User: The target is the ribonuclease VapC from the Terrabacteria group, possibly just one domain of it: MAILEAIAGTRIYLDTNIFIYAIEGYAQFETELNELFEAFDRGNLQAITSELTLAEVLVKPLIDNNAKVCLAYENAIQSSQVIEVVPINRTILRESARLRSTTNIRLPDAIHAAKAILNGCKTFLTNDKRLEALSGIDVVVLSNFFSP
The starting design is a 73-residue minibinder: QNYANHFRRLLILMGPNPNEEVMEIVLDFKEEILDRIEREKEEAEDDDEDSEEFDEEERELRRLFEEFEARFQ

Computed backbone of the complex, before any changes:
Amino acid sequence: MAILEAIAGTRIYLDTNIFIYAIEGYAQFETELNELFEAFDRGNLQAITSELTLAEVLVKPLIDNNAKVCLAYENAIQSSQVIEVVPINRTILRESARLRSTTNIRLPDAIHAAKAILNGCKTFLTNDKRLEALSGIDVVVLSNFFSP
Amino acid sequence: QNYANHFRRLLILMGPNPNEEVMEIVLDFKEEILDRIEREKEEAEDDDEDSEEFDEEERELRRLFEEFEARFQ
């Protein structure tokens, strides 16, 4: 099944690893990422993510002293016609706590999920299969499209 | 095709109206990716393997950069 067929709605939430794969390059998901980003470029889908994503993507290039990649993430993770970067507020934090009270997910994942749900995303794109337990949003896991 | 498609996704994320900082970032990525293409092409040639696809990747990557650069003001 093609990844675009699995996506519900036109607002799709991207977790942190999707940006890492897109910017730093991962051959494993080339077909899926290419289809998604073509849809973003054409305006058929809009990517949604969180201010938290920036904090998560910067760790490795900071450890590696890779200023170029840091600047690429800084420029990619800001609101544009392709992507909307949503701030974290108290409503998001309360919902993340509720999600953690009924699931066994970590706080950063709960913040991403809460943001996606409260911003009207029908699809949450991730490569973490544990997030399939979430309710209230359709979770699409990238590795489910890779066929040996 | 992985290299050219990777570069295309980078350009989409950098936005439709690059400024000077974005152009420097994109140029650095272009040169890094071209260097990797060249290394893999040399490895394929050392193993007597077909290397034509690396030439296609380089041509497409340069074409993408030229289109992106034309938007810079």
How does it sit?

Model: All structures and binding effects here are inferred by computation, not observed. The binder's first helix lays R9, L10, I12, L13 and M14 across a largely hydrophobic target patch that includes I23, L33, F37, A72 and A76. Its second helix runs along target K68, L71, A72 and N75. Each design modifies the parent, meaning the best so far.

User: Take R8Q, L13I and E32R together. Binder R8 grazes target N34, L13 rests on I23, F37 and A76, and E32 pairs with K68. Do they enhance affinity, reduce it or neither?

Model: They are predicted to be affinity-neutral, so the parent stays. I13 keeps the same hydrophobic partners, while Q8 and R32 only brush target E38 and N66. The lost salt bridge appears dispensable in this combination.

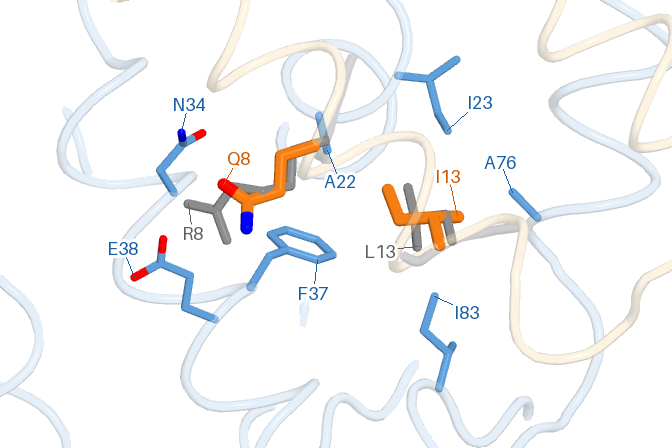
L13I and R8Q near target I23, N34, F37 and A76, with old side chains gray, new ones orange and target residues blue. The close-ups each come from a single predicted structure, whose polar contacts are dashed; the discussion ignores those that don't recur across predictions.

User: I'm tempted to drop R8F with I25M and F29Y. Binder R8 skims target N34, I25 touches L71 and A72, and F29 touches K68 and A72. Would I miss a better binder?

Model: No, predicted binding falls steeply. No reliable pose emerges, so contacts cannot tell us why.

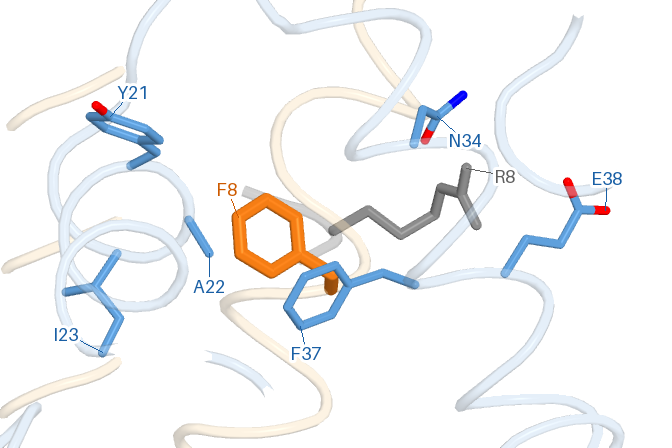
R8F overlaid on the parent's pose, near target N34, F37 and E38.

User: Is R8Y with F29Y, replacing that same arginine and phenylalanine, likely to harm binding?

Model: No, it is likely neutral. Binder Y8 lies against target E38 and D41 and hydrogen-bonds to D41, while Y29 touches A72. The added hydrogen bond brings the pair no net gain.

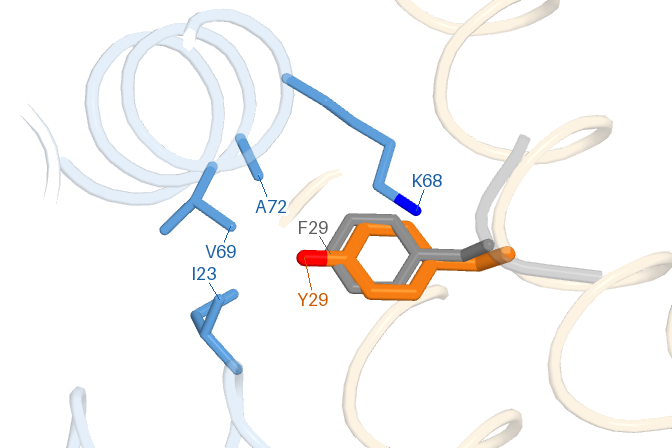
F29Y beside target I23, K68, V69 and A72.

User: Binder R9 forms a salt bridge with target E30 and lies on L33 and F37, while L10 touches I23. Briefly, what do R9E and L10E do?

Model: They severely erode predicted binding, leaving no dependable pose. Plausibly E9 repels target E30, and E10 puts a charge against a hydrophobic surface.

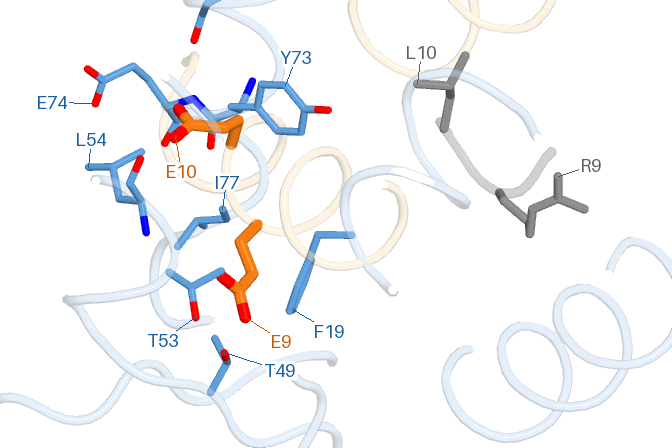
R9E and L10E overlaid on the parent's pose, with target F19, L54, Y73 and I77.

User: Categorise R8K, L13R and E21R. Binder R8 grazes target N34, L13 covers I23, F37 and A76, and E21 hydrogen-bonds to N75.

Model: Strongly affinity-reducing in the prediction, with no settled placement. Burying a charged R13 in the hydrophobic patch is a likely cost, though it is not isolated here.

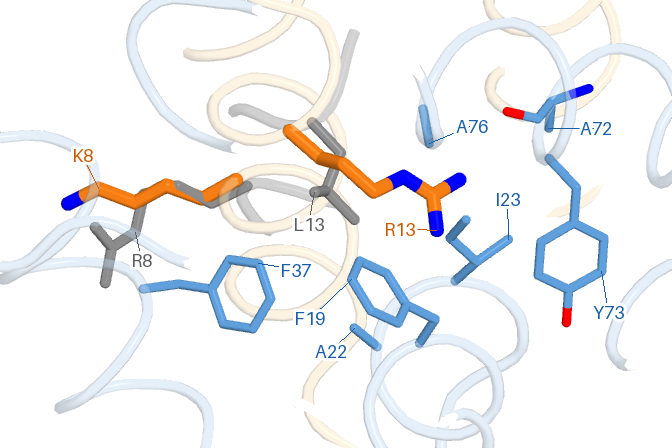
L13R and R8K overlaid on the parent's pose, near target F19, I23, F37 and A76.

User: Would skipping N2T, L10V and M14F lose a better binder? Binder N2 touches target E30, L10 touches I23, and M14 touches A72, N75 and A76.

Model: No, predicted binding declines. Binder T2 touches target A27 and E30, and F14 keeps methionine's partners, but V10 hardly reaches I23. Valine may be too short there.

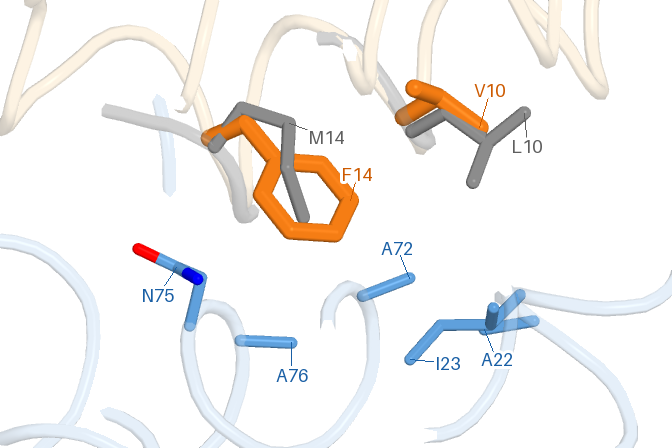
M14F and L10V near target I23, A72, N75 and A76.

User: Are R9K and L13Y likely to be harmful? They replace the binder's arginine at target E30 and its leucine on I23, F37 and A76.

Model: Yes, likely very harmful, and the pose becomes uncertain. Lysine keeps the charge but lacks arginine's broad hydrogen-bonding head, and tyrosine may crowd the patch. Either could be responsible.

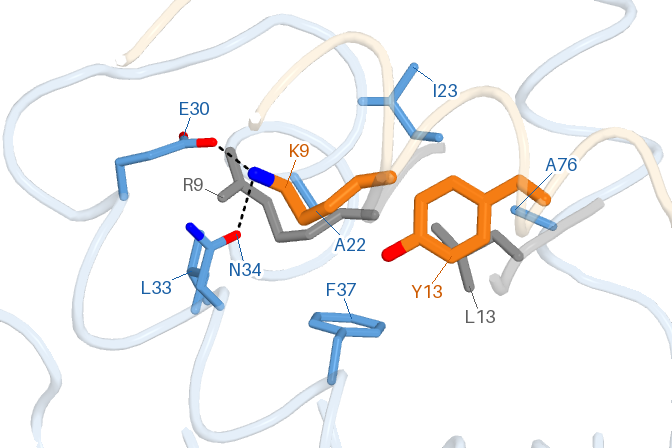
L13Y and R9K near target I23, E30, F37 and A76.

User: How do R9W, L10D and V22L change binding? Binder R9 pairs with target E30, L10 meets I23, and V22 meets N75.

Model: Predicted binding deteriorates sharply, with no credible pose. Losing the salt bridge while putting an acid against target I23 could explain it.

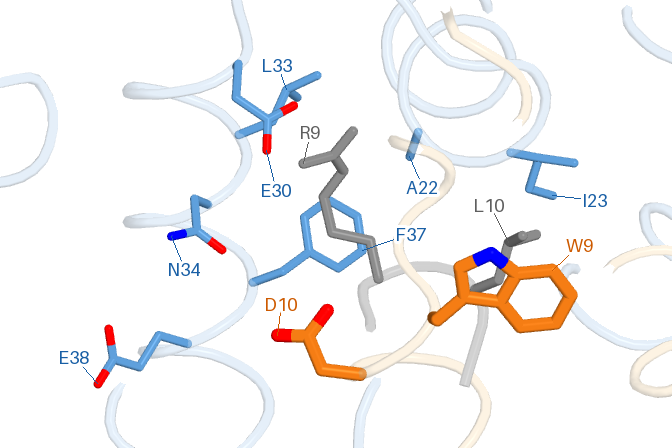
R9W and L10D overlaid on the parent's pose, near target I23, E30, L33 and F37.

User: Where do N5Y, L13H and M14K fall? Binder N5 touches target N34, L13 sits in the hydrophobic patch, and M14 spans A72, N75 and A76.

Model: They are predicted to reduce affinity greatly, and the binder cannot be placed reliably. Making neighbouring hydrophobic residues polar probably removes packing and adds a cost for shedding water.

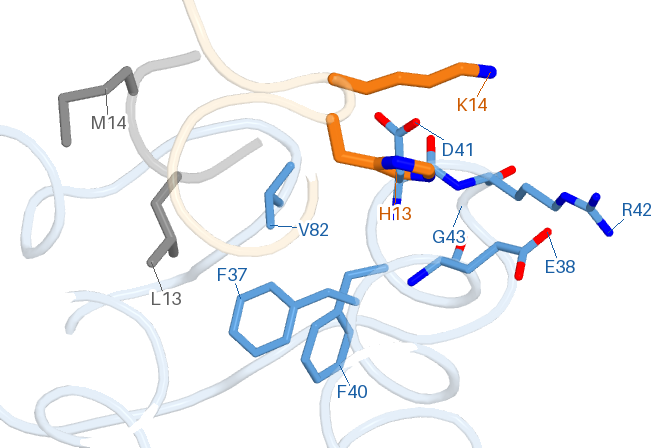
L13H and M14K overlaid on the parent's pose, with target F37, F40, D41 and V82.

User: If I drop I25L with D48E, do I miss anything? Binder I25 contacts target L71 and A72, and loop residue D48 has no lasting contact.

Model: No, modelled binding is about the same, and the parent stays. Binder L25 keeps those partners and adds target K68, E48 remains uninvolved, and E21 loses its hydrogen bond to target N75. Leucine seems an adequate stand-in.

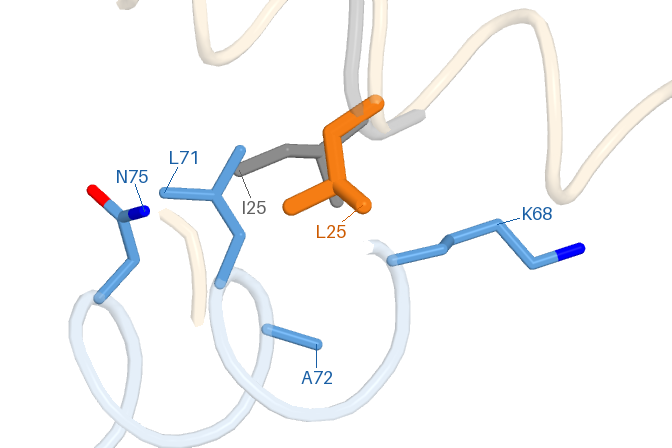
I25L beside target K68, L71, A72 and N75.

User: Is E21W alone likely to hurt? Binder E21 hydrogen-bonds to target N75.

Model: Yes, it is likely harmful. W21 finds no stable partner, and binder I12 and M14 lose target V82 and A76, though other contacts form. The previous design lost the same hydrogen bond without penalty, so the bulky ring or shifted packing may matter more.

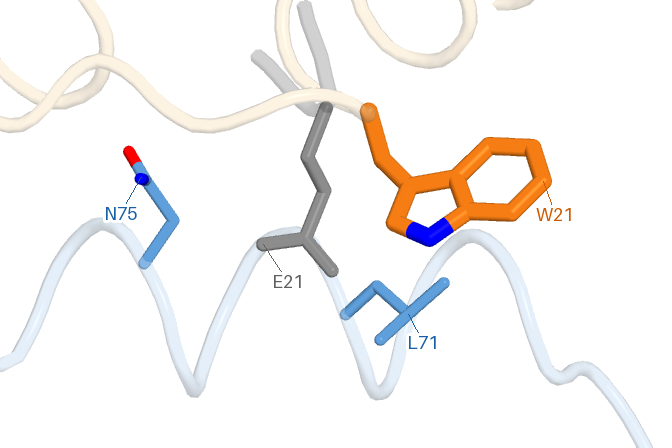
E21W near target L71 and N75.

User: What do R8A and F29H do? Binder R8 brushes target N34, and F29 leans on K68 and A72.

Model: They heavily erode predicted binding, and no trustworthy pose remains. Histidine, smaller and more polar, may pack poorly there, but its effect cannot be separated from alanine's.

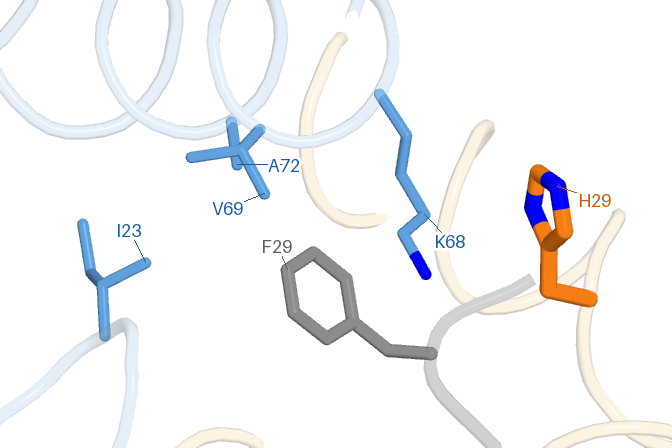
F29H overlaid on the parent's pose, near target I23, K68, V69 and A72.

User: Categorise F29Y by itself, changing the binder's ring on target K68 and A72.

Model: Affinity-enhancing by prediction, making it the new parent. Y29 rests on target V69 and A72. On the first helix, binder H6 gains a hydrogen bond to target E30 and R9 one to A22's backbone, while some I23 contacts go. Tyrosine may reseat the binder favorably, a benefit apparently masked by its earlier companion substitutions.

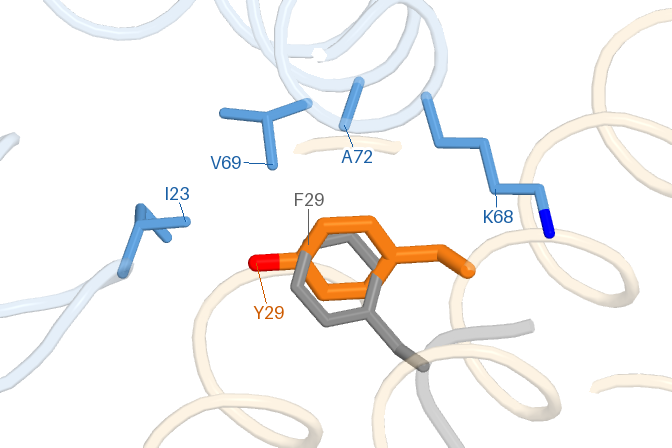
F29Y beside target I23, K68, V69 and A72.

User: Would dropping R9F, I25L and D28S cost me a better binder? Binder R9 now bonds to target A22, E30 and N34, I25 touches L71 and N75, and D28 touches K68.

Model: No, computed binding declines. F9 lies on target A22, L33, N34 and F37, L25 touches only L71, and S28 scarcely reaches K68. Phenylalanine preserves arginine's packing but not its polar bonds, a likely source of the loss.

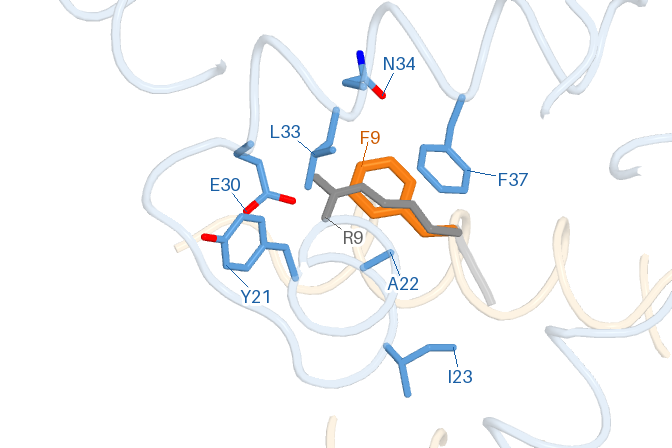
R9F among target A22, E30, L33, N34 and F37.

User: Are N5F, R8K and P16Q likely to do harm? In this parent, binder N5 hydrogen-bonds to target E30, R8 pairs with E38, and P16 grazes Q81.

Model: Yes, they are likely harmful. F5 meets target T31 and N34, K8 keeps the salt bridge, and Q16 meets S80 and V82. Binder positions 5 and 6 both lose hydrogen bonds to target E30, which may outweigh the new contacts.

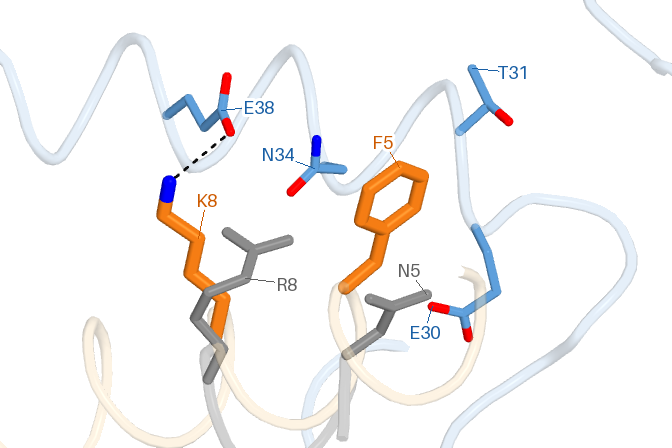
N5F and R8K near target E30, T31, N34 and E38.

User: What do N5T and M14I do? Binder N5 bonds to target E30, and M14 covers A72, N75 and A76.

Model: They boost predicted binding, and both carry into the new parent. T5 only skims target E30 and N34, and I14 touches N75. Elsewhere, binder R8 gains a salt bridge to target D41, and L13's backbone bonds to S80. The substituted residues touch less, so any benefit may come through the helix's seating.

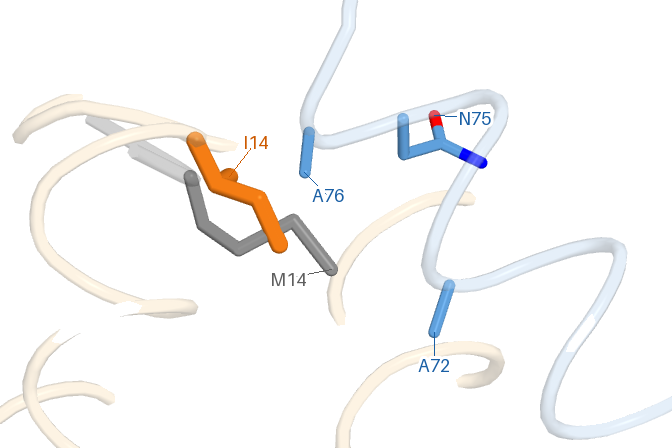
M14I beside target A72, N75 and A76.

User: Categorise R9F with L10M. Binder R9 still bonds to target A22, E30 and N34, and L10 touches I23 and A72.

Model: Affinity-reducing, as modelled. M10 keeps leucine's partners, while F9 again packs without the polar bonds, making it the likelier cause. Binder L13 also loses target S80 and I83.

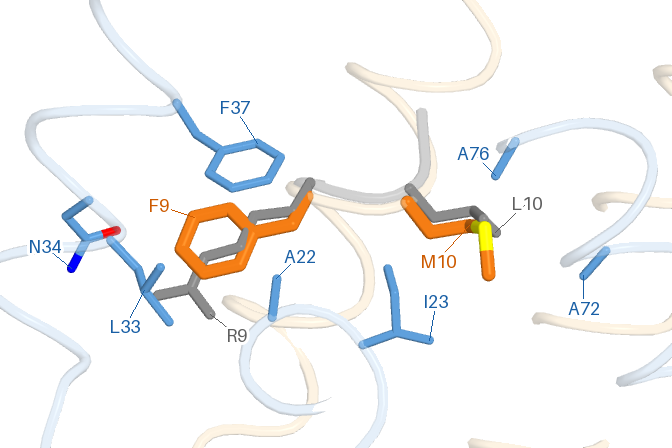
R9F and L10M near target A22, I23, L33, F37 and A72.

User: I'm tempted to drop L10M with P18A and F72H. Binder L10 touches target I23 and A72, while binder P18 and F72 have no persistent contact. Would I miss a better binder?

Model: Yes, keep it; predicted binding improves and it becomes the parent. M10 reaches target Y73 as well as I23 and A72, while binder A18 and H72 remain uninvolved. Methionine's flexible length may fill the site better, though no design isolates it.

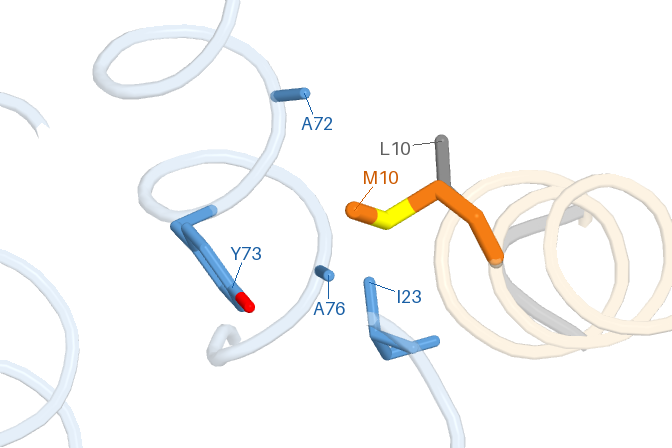
L10M among target I23, A72, Y73 and A76.

User: Which design is best overall?

Model: That one, carrying N5T, L10M, M14I, P18A, F29Y and F72H. It is predicted to bind far better than the start, with a confidently modelled interface: QNYATHFRRMLILIGPNANEEVMEIVLDYKEEILDRIEREKEEAEDDDEDSEEFDEEERELRRLFEEFEARHQ

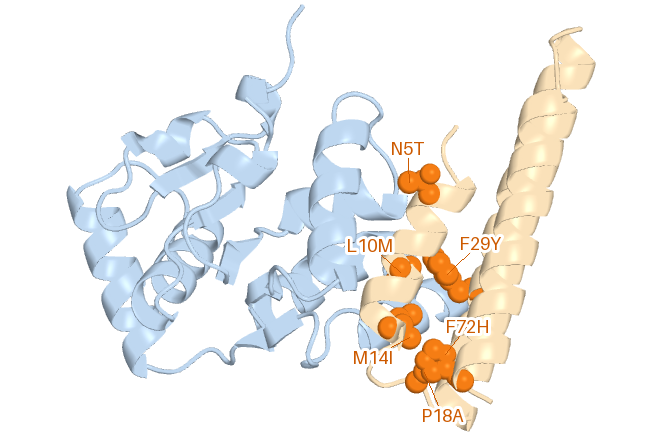
The final complex, with the target pale blue, the binder pale orange and side chains that differ from the start as orange spheres.

User: What does this target want from a binder?

Model: The predictions favor a hydrophobic core on the first helix: methionine at 10 against target I23, A72 and Y73, leucine or isoleucine at 13 against F37 and A76, and isoleucine at 14 against A72, N75 and A76. Beside it, they favor arginine at 9, which both packs and bonds to target A22, E30 and N34. Binder H6 also engages target E30, and R8 pairs with E38 and D41. On the second helix, tyrosine at 29 against target V69 and A72 is the only gain shown in isolation.

They disfavor replacing R9, charges at 10, 13 or 14, valine at 10, aromatics at 13, tryptophan at 21 and histidine at 29. Apart from E21W, those warnings come from combined substitutions, so individual blame remains an inference.